A nanobody against a lysozyme inhibitor from Paracoccus

The target, a Paracoccus lysozyme inhibitor, had the sequence MIRILIPAFAGAATMALAQTGDLIPVTYVCERGAEVPVVFVNPDGGQAYAVAQIDGKLLGMRNVVSASGARYRSGDGADAYQLWSKGDGAFISFGADGQDQTLFQDCRARE

The starting nanobody had the sequence QVQLVESGGGLVQAGGSLRLSCAASGNIGRAYAVGWYRQTPGSQRELVATIWINSRLHAGNTNYVDSVKGRFTISGDNAKNTVYLQMSSLKPEDTAVYYCNLDNIDGFDDDDYDYWGQGTQVTVSS

The predicted pose of the binder on its target:
């Protein structure tokens, strides 16, 4: 029995945009039930990162330029992981940039 | 639908500065990123810089291609639905038509939309 719902919006659309989103934890649930915990690290004006647990490894990943979505890579070599996020969706791959193979797909953020 | 209008282009001497604006209107959605691209005749459009505007996970993230790092700054003003590209230390090779792109990022599948402006010409003379 789920109770819905909450209240009225006083919805005070504030002018202040939040700074509390600098460290954002997310767990992705991927096809077949795999879970990938991630913390997105969004410093003001600087290099963004993701810290992710993938394949039992805790990985620091750098946000890299992308034409679509947000891409994070753990390195440039053939043993690197990539997390590619769009909206609430993501997929995770392994391999050199441009030659990587998908490891987990259909990932969705669970709050 | 989303409409994008670029402005701020023009003729400038090498070493000079310009600020481009990309004003968005319409139903933009809740999560999106804006990119500046540029194109010279006979070439494909080239990504220049990106900013995440209204993403719960990535808001405020900016990225630049290597050829403009340290010279260009992308920024946004959510109250005006406008994204800026501040260009400094301009070089003749920065001459191009600059386009803004809004990528409405709801997911990998059918929910993505690309919107493009009409472009604004930047000409850098020596």
């Amino acid at each position: 029995m789920i109770r819905i719902l909450i209240p009225a919006f006083a919805g005070a659309a504030t002018m202040a945009l939040a700074q509390t989103g600098d460290l954002i934890p997310v767990t992705y649930v991927c096809e077949r039930g795999a879970e990938v915990p991630v913390v997105f690290v969004n410093p003001d004006g600087g290099q963004a990162y993701a810290v992710a647990q993938i394949d039992g490894k805790l990985l620091g990943m750098r946000n890299v330029v992308s034409a679509s979505g947000a891409r994070y890579r753990s390195g440039d070599g053939a043993d690197a992981y990539q997390l590619w996020s769009k909206g609430d969706g993501a997929f995770i791959s392994f391999g050199a940039d441009g030659q990587d193979q998908t490891l987990f797909q259909d990932c969705r953020a669970r709050e | 639908q989303v409409q994008l209008v670029e402005s701020g282009g023009g003729l400038v001497q090498a070493g000079g500065s310009l600020r481009l604006s990309c004003a968005a209107s319409g139903n933009i959605g809740r999560a999106y990123a804006v990119g500046w691209y540029r194109q010279t005749p006979g070439s494909q459009r080239e990504l220049v810089a990106t900013i995440w505007i209204n993403s719960r996970l990535h808001a405020g993230n900016t990225n630049y291609v290597d050829s403009v790092k340290g010279r260009f700054t992308i920024s946004g003003d959510n109250a005006k639905n406008t994204v800026y590209l501040q260009m400094s230390s301009l070089k003749p090779e920065d001459t191009a038509v600059y386009y803004c792109n809004l990528d409405n990022i709801d997911g990998f599948d059918d929910d993505d939309y690309d919107y493009w402006g009409q472009g604004t010409q930047v000409t850098v003379s020596s």

The site comprised several target strands and the loops at Val64–Gly69 and Gly87–Asp88. The binder's CDR2 lay against target Phe40, Ala70 and Tyr72, its framework met Asn42 and Val65, and its CDR3 reached Ser68 and the stretch from Trp84 to Phe91. Residues are numbered sequentially along each chain, without an antibody numbering scheme.

The effect of each substitution was inferred from modelling, so structures and outcomes alike were computed rather than measured. Each mutant was made from, and compared with, the best design up to that point, called the working design.

For Phe108→Trp in CDR3, the predicted binding outcome was a wash. The phenyl ring had rested on target Trp84, Ser85, Lys86, Gly89, Ala90 and Phe91, and the larger indole kept all but Trp84 and Ala90. Elsewhere, binder Leu57 reached target Val26, while binder Ile105 lost its backbone hydrogen bond to Gly87. A bigger ring apparently offered no net advantage, and Phe108 stayed.

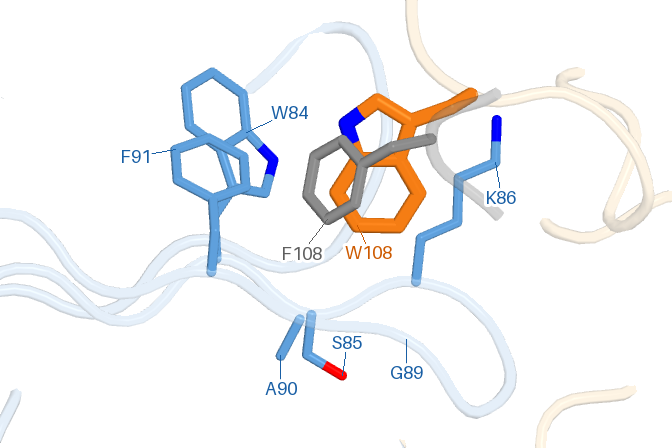
Phe108→Trp beside target Trp84, Lys86 and Phe91, with the old side chain in gray, the new one in orange and target residues in blue. Each close-up shows one of several predicted models, with close polar atoms joined by dashes; the text follows the consensus of the predictions, so the two can differ.

Introduced into CDR3, Ile105→Val was a predicted improvement for binding. Both residues formed a backbone-to-backbone hydrogen bond with target Gly87. Valine keeps the β-branching of isoleucine with one carbon fewer, but the unchanged contact did not explain the gain. This mutant became the working design.

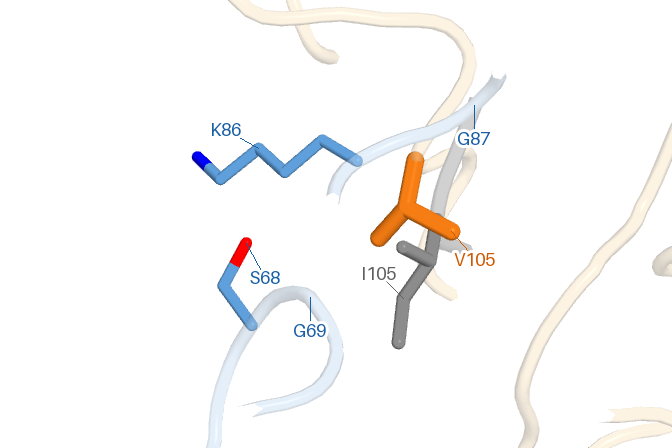
Ile105→Val near target Ser68, Gly69, Lys86 and Gly87.

The Asp103→Tyr mutant, also in CDR3, was expected to bind far less tightly than the working design. The aspartate had hydrogen-bonded to target Ser68, and with tyrosine the model could not place the binder reliably. A bulky, neutral ring may have been a poor fit where a short carboxylate met the target's loop. Asp103 was retained.

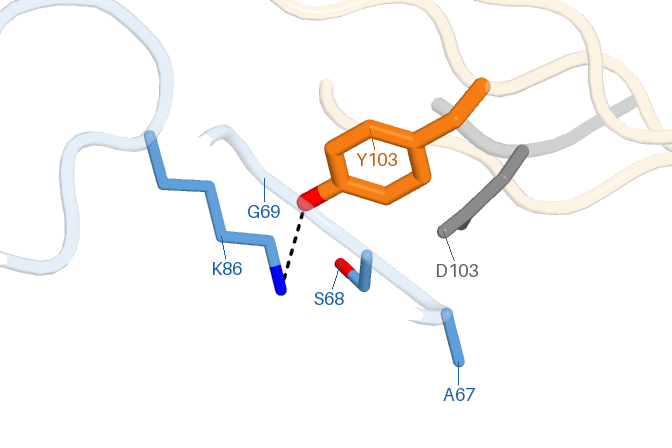
Asp103→Tyr near target Ala67, Ser68, Gly69 and Lys86.

With Ser55→Tyr in CDR2, the binder was predicted to bind less strongly. The serine had made no consistent contact, whereas tyrosine lay against target Gly87 and hydrogen-bonded to its backbone. Binder Asp103 also gained a salt bridge to target Lys86. These additions did not account for the loss, a reminder that more contacts need not mean a better interface. Ser55 remained.

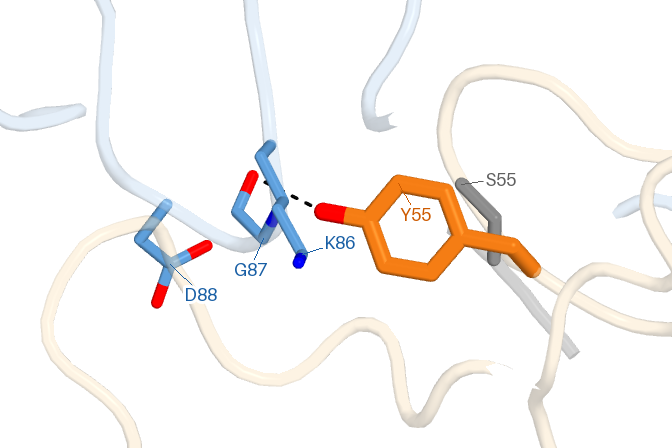
Ser55→Tyr near target Lys86, Gly87 and Asp88.

The computed outcome for Ala33→Met/Gly107→Ser, in CDR1 and CDR3 respectively, was a gain in binding. Ala33 had no lasting hold on the target, but the longer, flexible methionine settled against target Ala67 and Ser68. Ser107 only brushed Lys86 and Gly87, as the glycine had. The new packing was a plausible explanation, although neither substitution was tested alone. Both entered the working design.

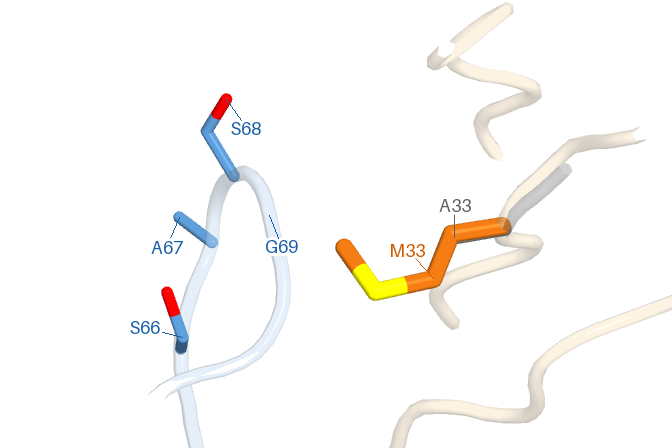
Ala33→Met beside target Ser66, Ala67, Ser68 and Gly69.

Ser107→Gly/Phe108→Leu in CDR3 was modelled as a neutral change for binding. The restored glycine grazed target Gly87. Leucine gave up the ring's broad contact with Trp84–Phe91 and merely skimmed Asp88, while binder Asp103 formed a salt bridge with target Lys86. Either that bridge compensated or the ring contributed less than its contacts suggested. The working design was unchanged.

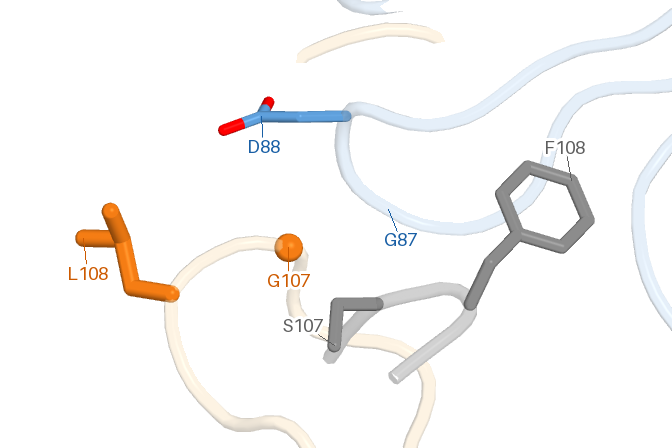
Ser107→Gly/Phe108→Leu near target Gly87 and Asp88, with the earlier binder superimposed on the new pose.

The His58→Asn mutant in CDR2 was predicted to bind far less tightly than the working design. Histidine had packed against target Phe40, Ala70 and Tyr72 while hydrogen-bonding to Tyr72 and Ser85. Asparagine preserved only the bond to Tyr72. An amide can mimic one ring nitrogen, but this site seemed to need the imidazole's flat face and further polar contact too. His58 was kept.

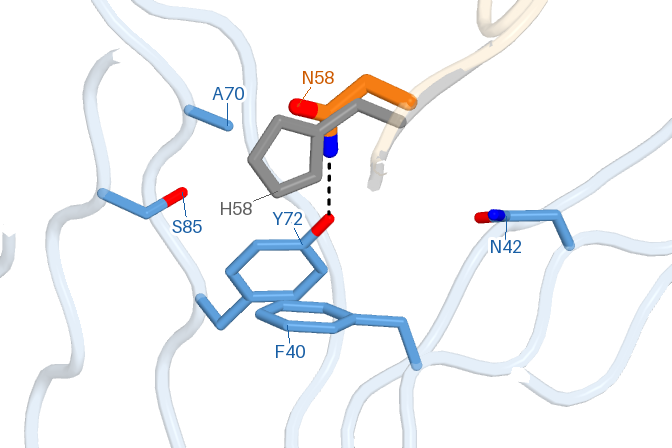
His58→Asn among target Phe40, Asn42, Ala70, Tyr72 and Ser85.

Given His58→Lys at the same position, the binder was expected to bind much less strongly. No dependable arrangement of the complex emerged. A flexible chain ending in a positive charge presumably could reproduce neither the ring's packing nor its geometry toward target Tyr72 and Ser85. The substitution was discarded.

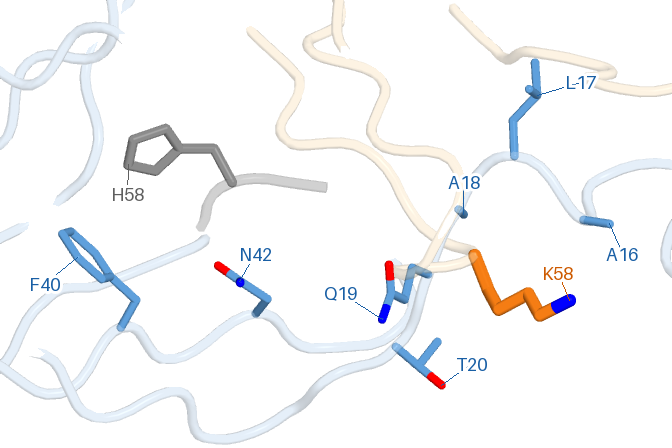
His58→Lys superimposed on the earlier pose, near target Ala16–Thr20, Phe40 and Asn42.

For Asn54→Asp in CDR2, the predicted outcome was a large loss of binding. The asparagine had no persistent target contact, yet the mutant could not be docked with any certainty, so the contacts offered no explanation. Aspartate is similar in shape but adds a charge and removes a side-chain hydrogen-bond donor, which might have disturbed the CDR2 loop. Asn54 stayed.

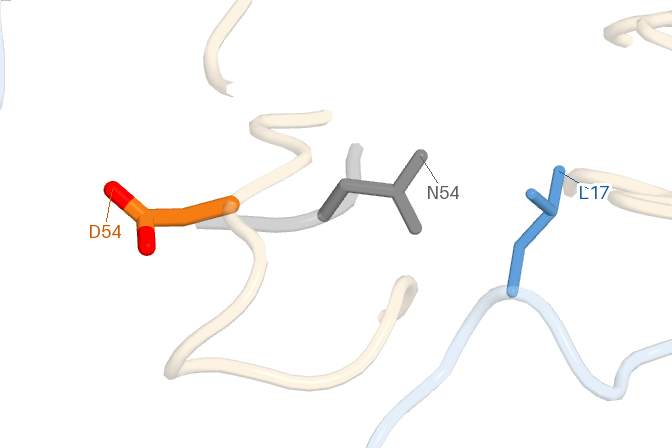
Asn54→Asp superimposed on the earlier pose, near target Leu17.

Introduced together into CDR3, Val105→Ser/Phe108→Gln made a neutral change to predicted binding. Serine maintained the main-chain hydrogen bond with target Gly87, which requires no particular side chain. Glutamine abandoned the ring's packing and only grazed Gly89. Tolerance of two polar replacements suggested that hydrophobic contact here was dispensable. Neither was adopted.

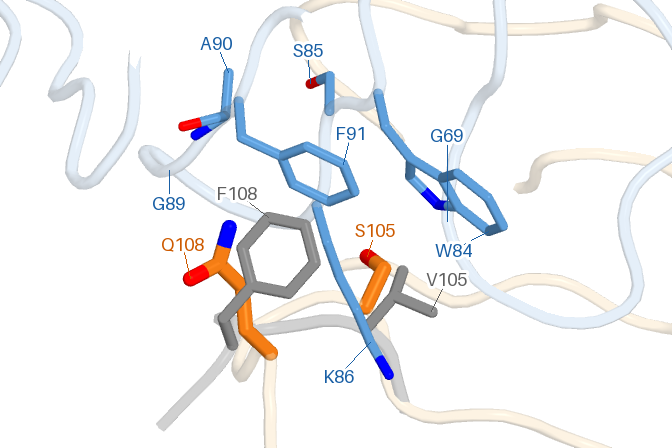
Val105→Ser/Phe108→Gln near target Gly69, Trp84, Lys86, Gly89 and Phe91.

The His58→Ile/Ser107→Asp mutant, altered in CDR2 and CDR3, was expected to bind far less tightly than the working design. Its position on the target was left uncertain. Isoleucine could not supply histidine's side-chain hydrogen bonds, and the earlier mutants made position 58 the likelier cause. A cost from the new charge at 107, formerly at the margin of target Lys86 and Gly87, could not be excluded. Both were dropped.

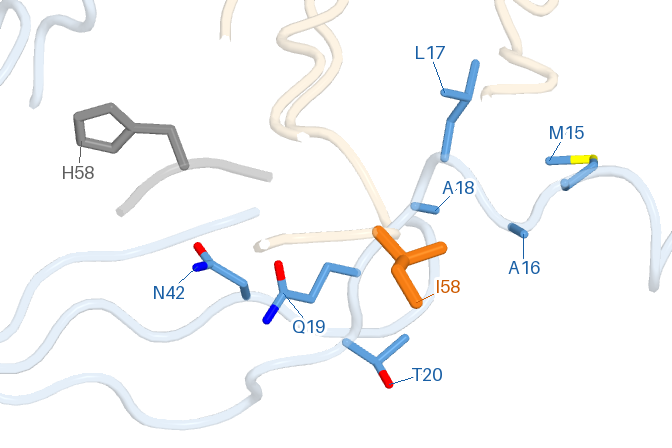
His58→Ile superimposed on the earlier pose, near target Met15–Thr20 and Asn42.

With Val105→Lys/Phe108→Leu in CDR3, the binder was predicted to bind about as strongly as before. Lys105 lost the backbone bond to target Gly87 and brought a like charge close to target Lys86. Leucine this time packed against Trp84, Lys86 and Phe91. Binder Asp103 gained a salt bridge to Lys86, perhaps offsetting the repulsion. The working design stood.

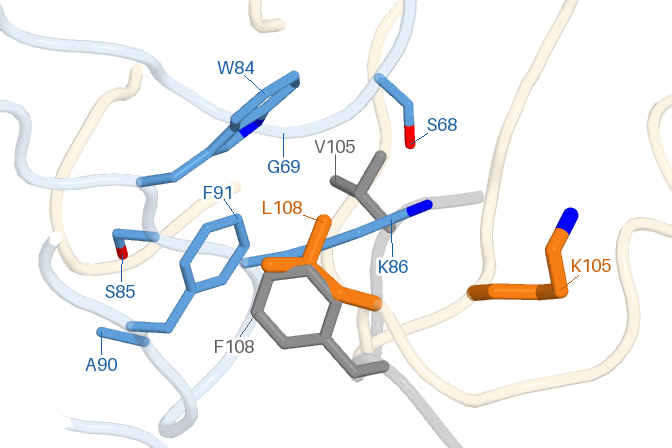
Val105→Lys/Phe108→Leu near target Ser68, Trp84, Lys86 and Phe91.

The computed binding outcome for Arg56→Trp in CDR2 was a loss. The arginine, which had formed a salt bridge with target Asp88 in the starting design, now lay loosely near Ile24, Val26, Asp88, Ala109 and Glu111. Tryptophan packed against Val26 and Ala109, while binder Val105 lost its backbone bond to Gly87. With two target acids nearby, a mobile positive charge probably suited this patch better than a neutral ring. Arg56 was retained.

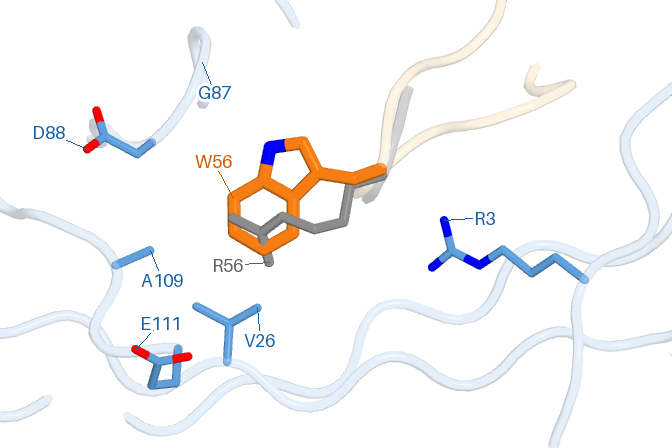
Arg56→Trp near target Val26, Asp88, Ala109 and Glu111.

Introduced into CDR2, Trp52→Gln was a predicted improvement for binding. The indole had lain against target Gly69 and Ala70, whereas glutamine hydrogen-bonded to the Gly69 backbone. In CDR1, binder Tyr32 now packed on and hydrogen-bonded to that same glycine, and Ile28 reached target Ala13, although Val105 lost its bond to Gly87. Glycine leaves its backbone accessible, and a slimmer polar side chain may have exploited this while letting CDR1 approach. Gln52 joined the working design.

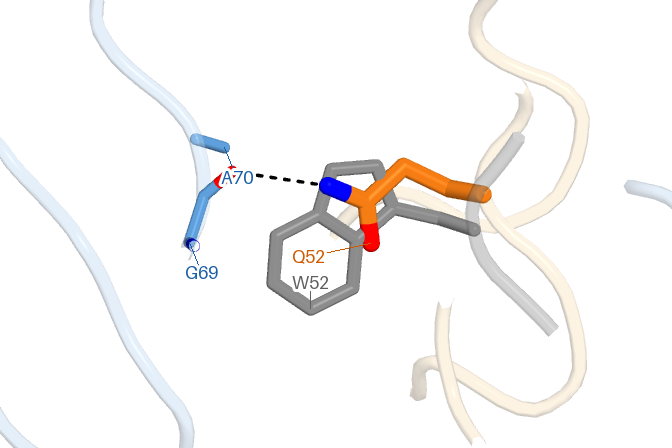
Trp52→Gln beside target Gly69 and Ala70.

The Gln52→Tyr mutant was expected to bind less tightly than this new working design. Tyrosine restored ring packing against target Gly69 and Ala70 and hydrogen-bonded to the backbone of Ala70 instead of Gly69. The binder shifted, forming bonds from Asp103 to target Ser68 and from Val105 to Gly87, but losing the new Ile28 and Tyr32 contacts. Both aromatic residues at 52 thus appeared to keep CDR1 away, and glutamine stayed.

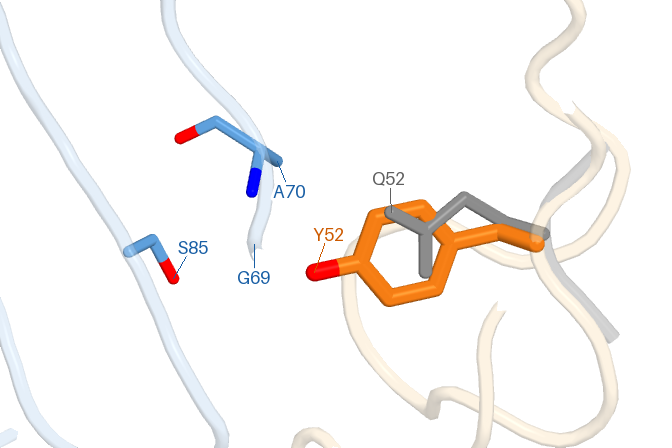
Gln52→Tyr beside target Gly69, Ala70 and Ser85.

With Gly29→Ala in CDR1, the binder was predicted to bind about as strongly. Glycine had grazed target Ala12, and alanine made no regular contact. Binder Ile28 left target Ala13, while framework Val65 and Val83 parted from target Val65 and Met15, respectively. These hydrophobic contacts seemed to count for little. Gly29 was left in place.

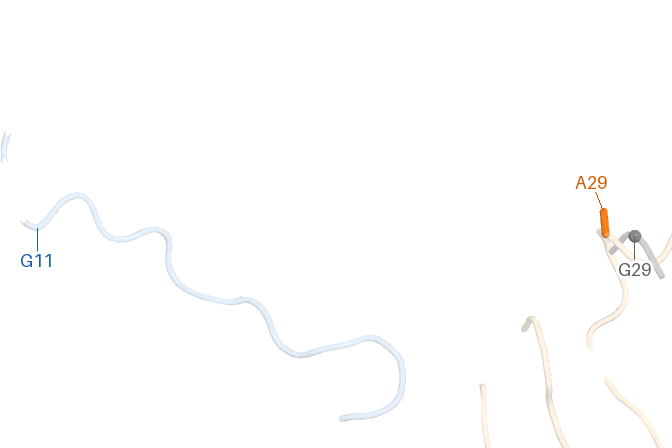
Gly29→Ala near target Gly11.

For Asn27→Phe/Thr50→Ser, in CDR1 and CDR2, the predicted outcome was a loss of binding. Asn27 had brushed target Gly11 and Ala12, but phenylalanine found no stable partner. Thr50 had lightly touched target Val65 and Ser66, and serine only Ser66. The binder shifted, again trading its Ile28 and Tyr32 contacts for the Asp103 and Val105 hydrogen bonds. The shift may have caused the loss, but could not be assigned to either substitution, and neither was kept.

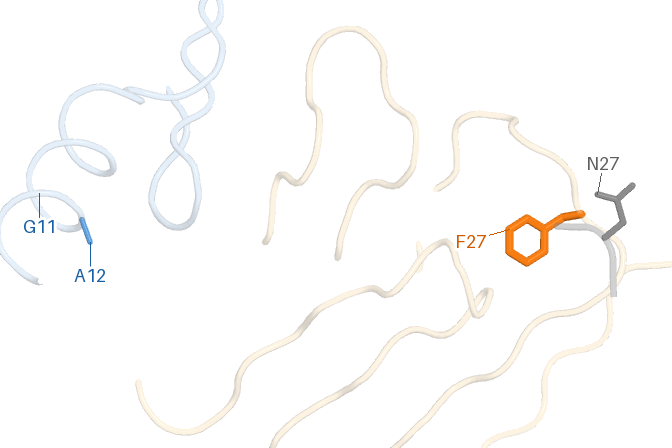
Asn27→Phe near target Gly11 and Ala12.

The best design overall carried Ala33→Met/Trp52→Gln/Ile105→Val/Gly107→Ser. It had a confidently modelled interface and was predicted to bind far better than the starting nanobody. Its sequence was QVQLVESGGGLVQAGGSLRLSCAASGNIGRAYMVGWYRQTPGSQRELVATIQINSRLHAGNTNYVDSVKGRFTISGDNAKNTVYLQMSSLKPEDTAVYYCNLDNVDSFDDDDYDYWGQGTQVTVSS

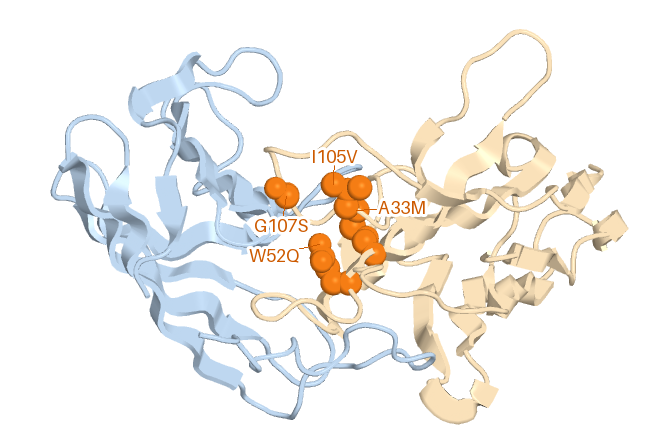
The final complex, with the target in pale blue, the binder in pale orange and side chains that differ from the start as orange spheres.

The predictions favored an interface anchored by binder His58, a ring able both to pack against target Phe40, Ala70 and Tyr72 and to hydrogen-bond to Tyr72 and Ser85. Around it, Leu57 and framework Leu47, Asn61 and Asn63 supplied packing and hydrogen bonds, though they were never varied. At the target's Ala67–Gly69 loop, the models preferred a slim polar residue at binder position 52, with Tyr32 alongside, and probably methionine's reach at 33. They also preferred a neutral amide at 54, which bonded to the target's Ala16 backbone in the final model, a small residue at 55, arginine at 56 facing target Asp88, and a short acid at 103.

Positions 105 and 108 were more permissive. Valine was favored over isoleucine at 105, but paired substitutions showed no predicted need for a hydrophobic residue there or an aromatic one at 108. The predictions argued against replacing His58, placing an acid at 54, or installing large aromatic rings at 52, 55, 56 or 103, even where those rings made contacts of their own.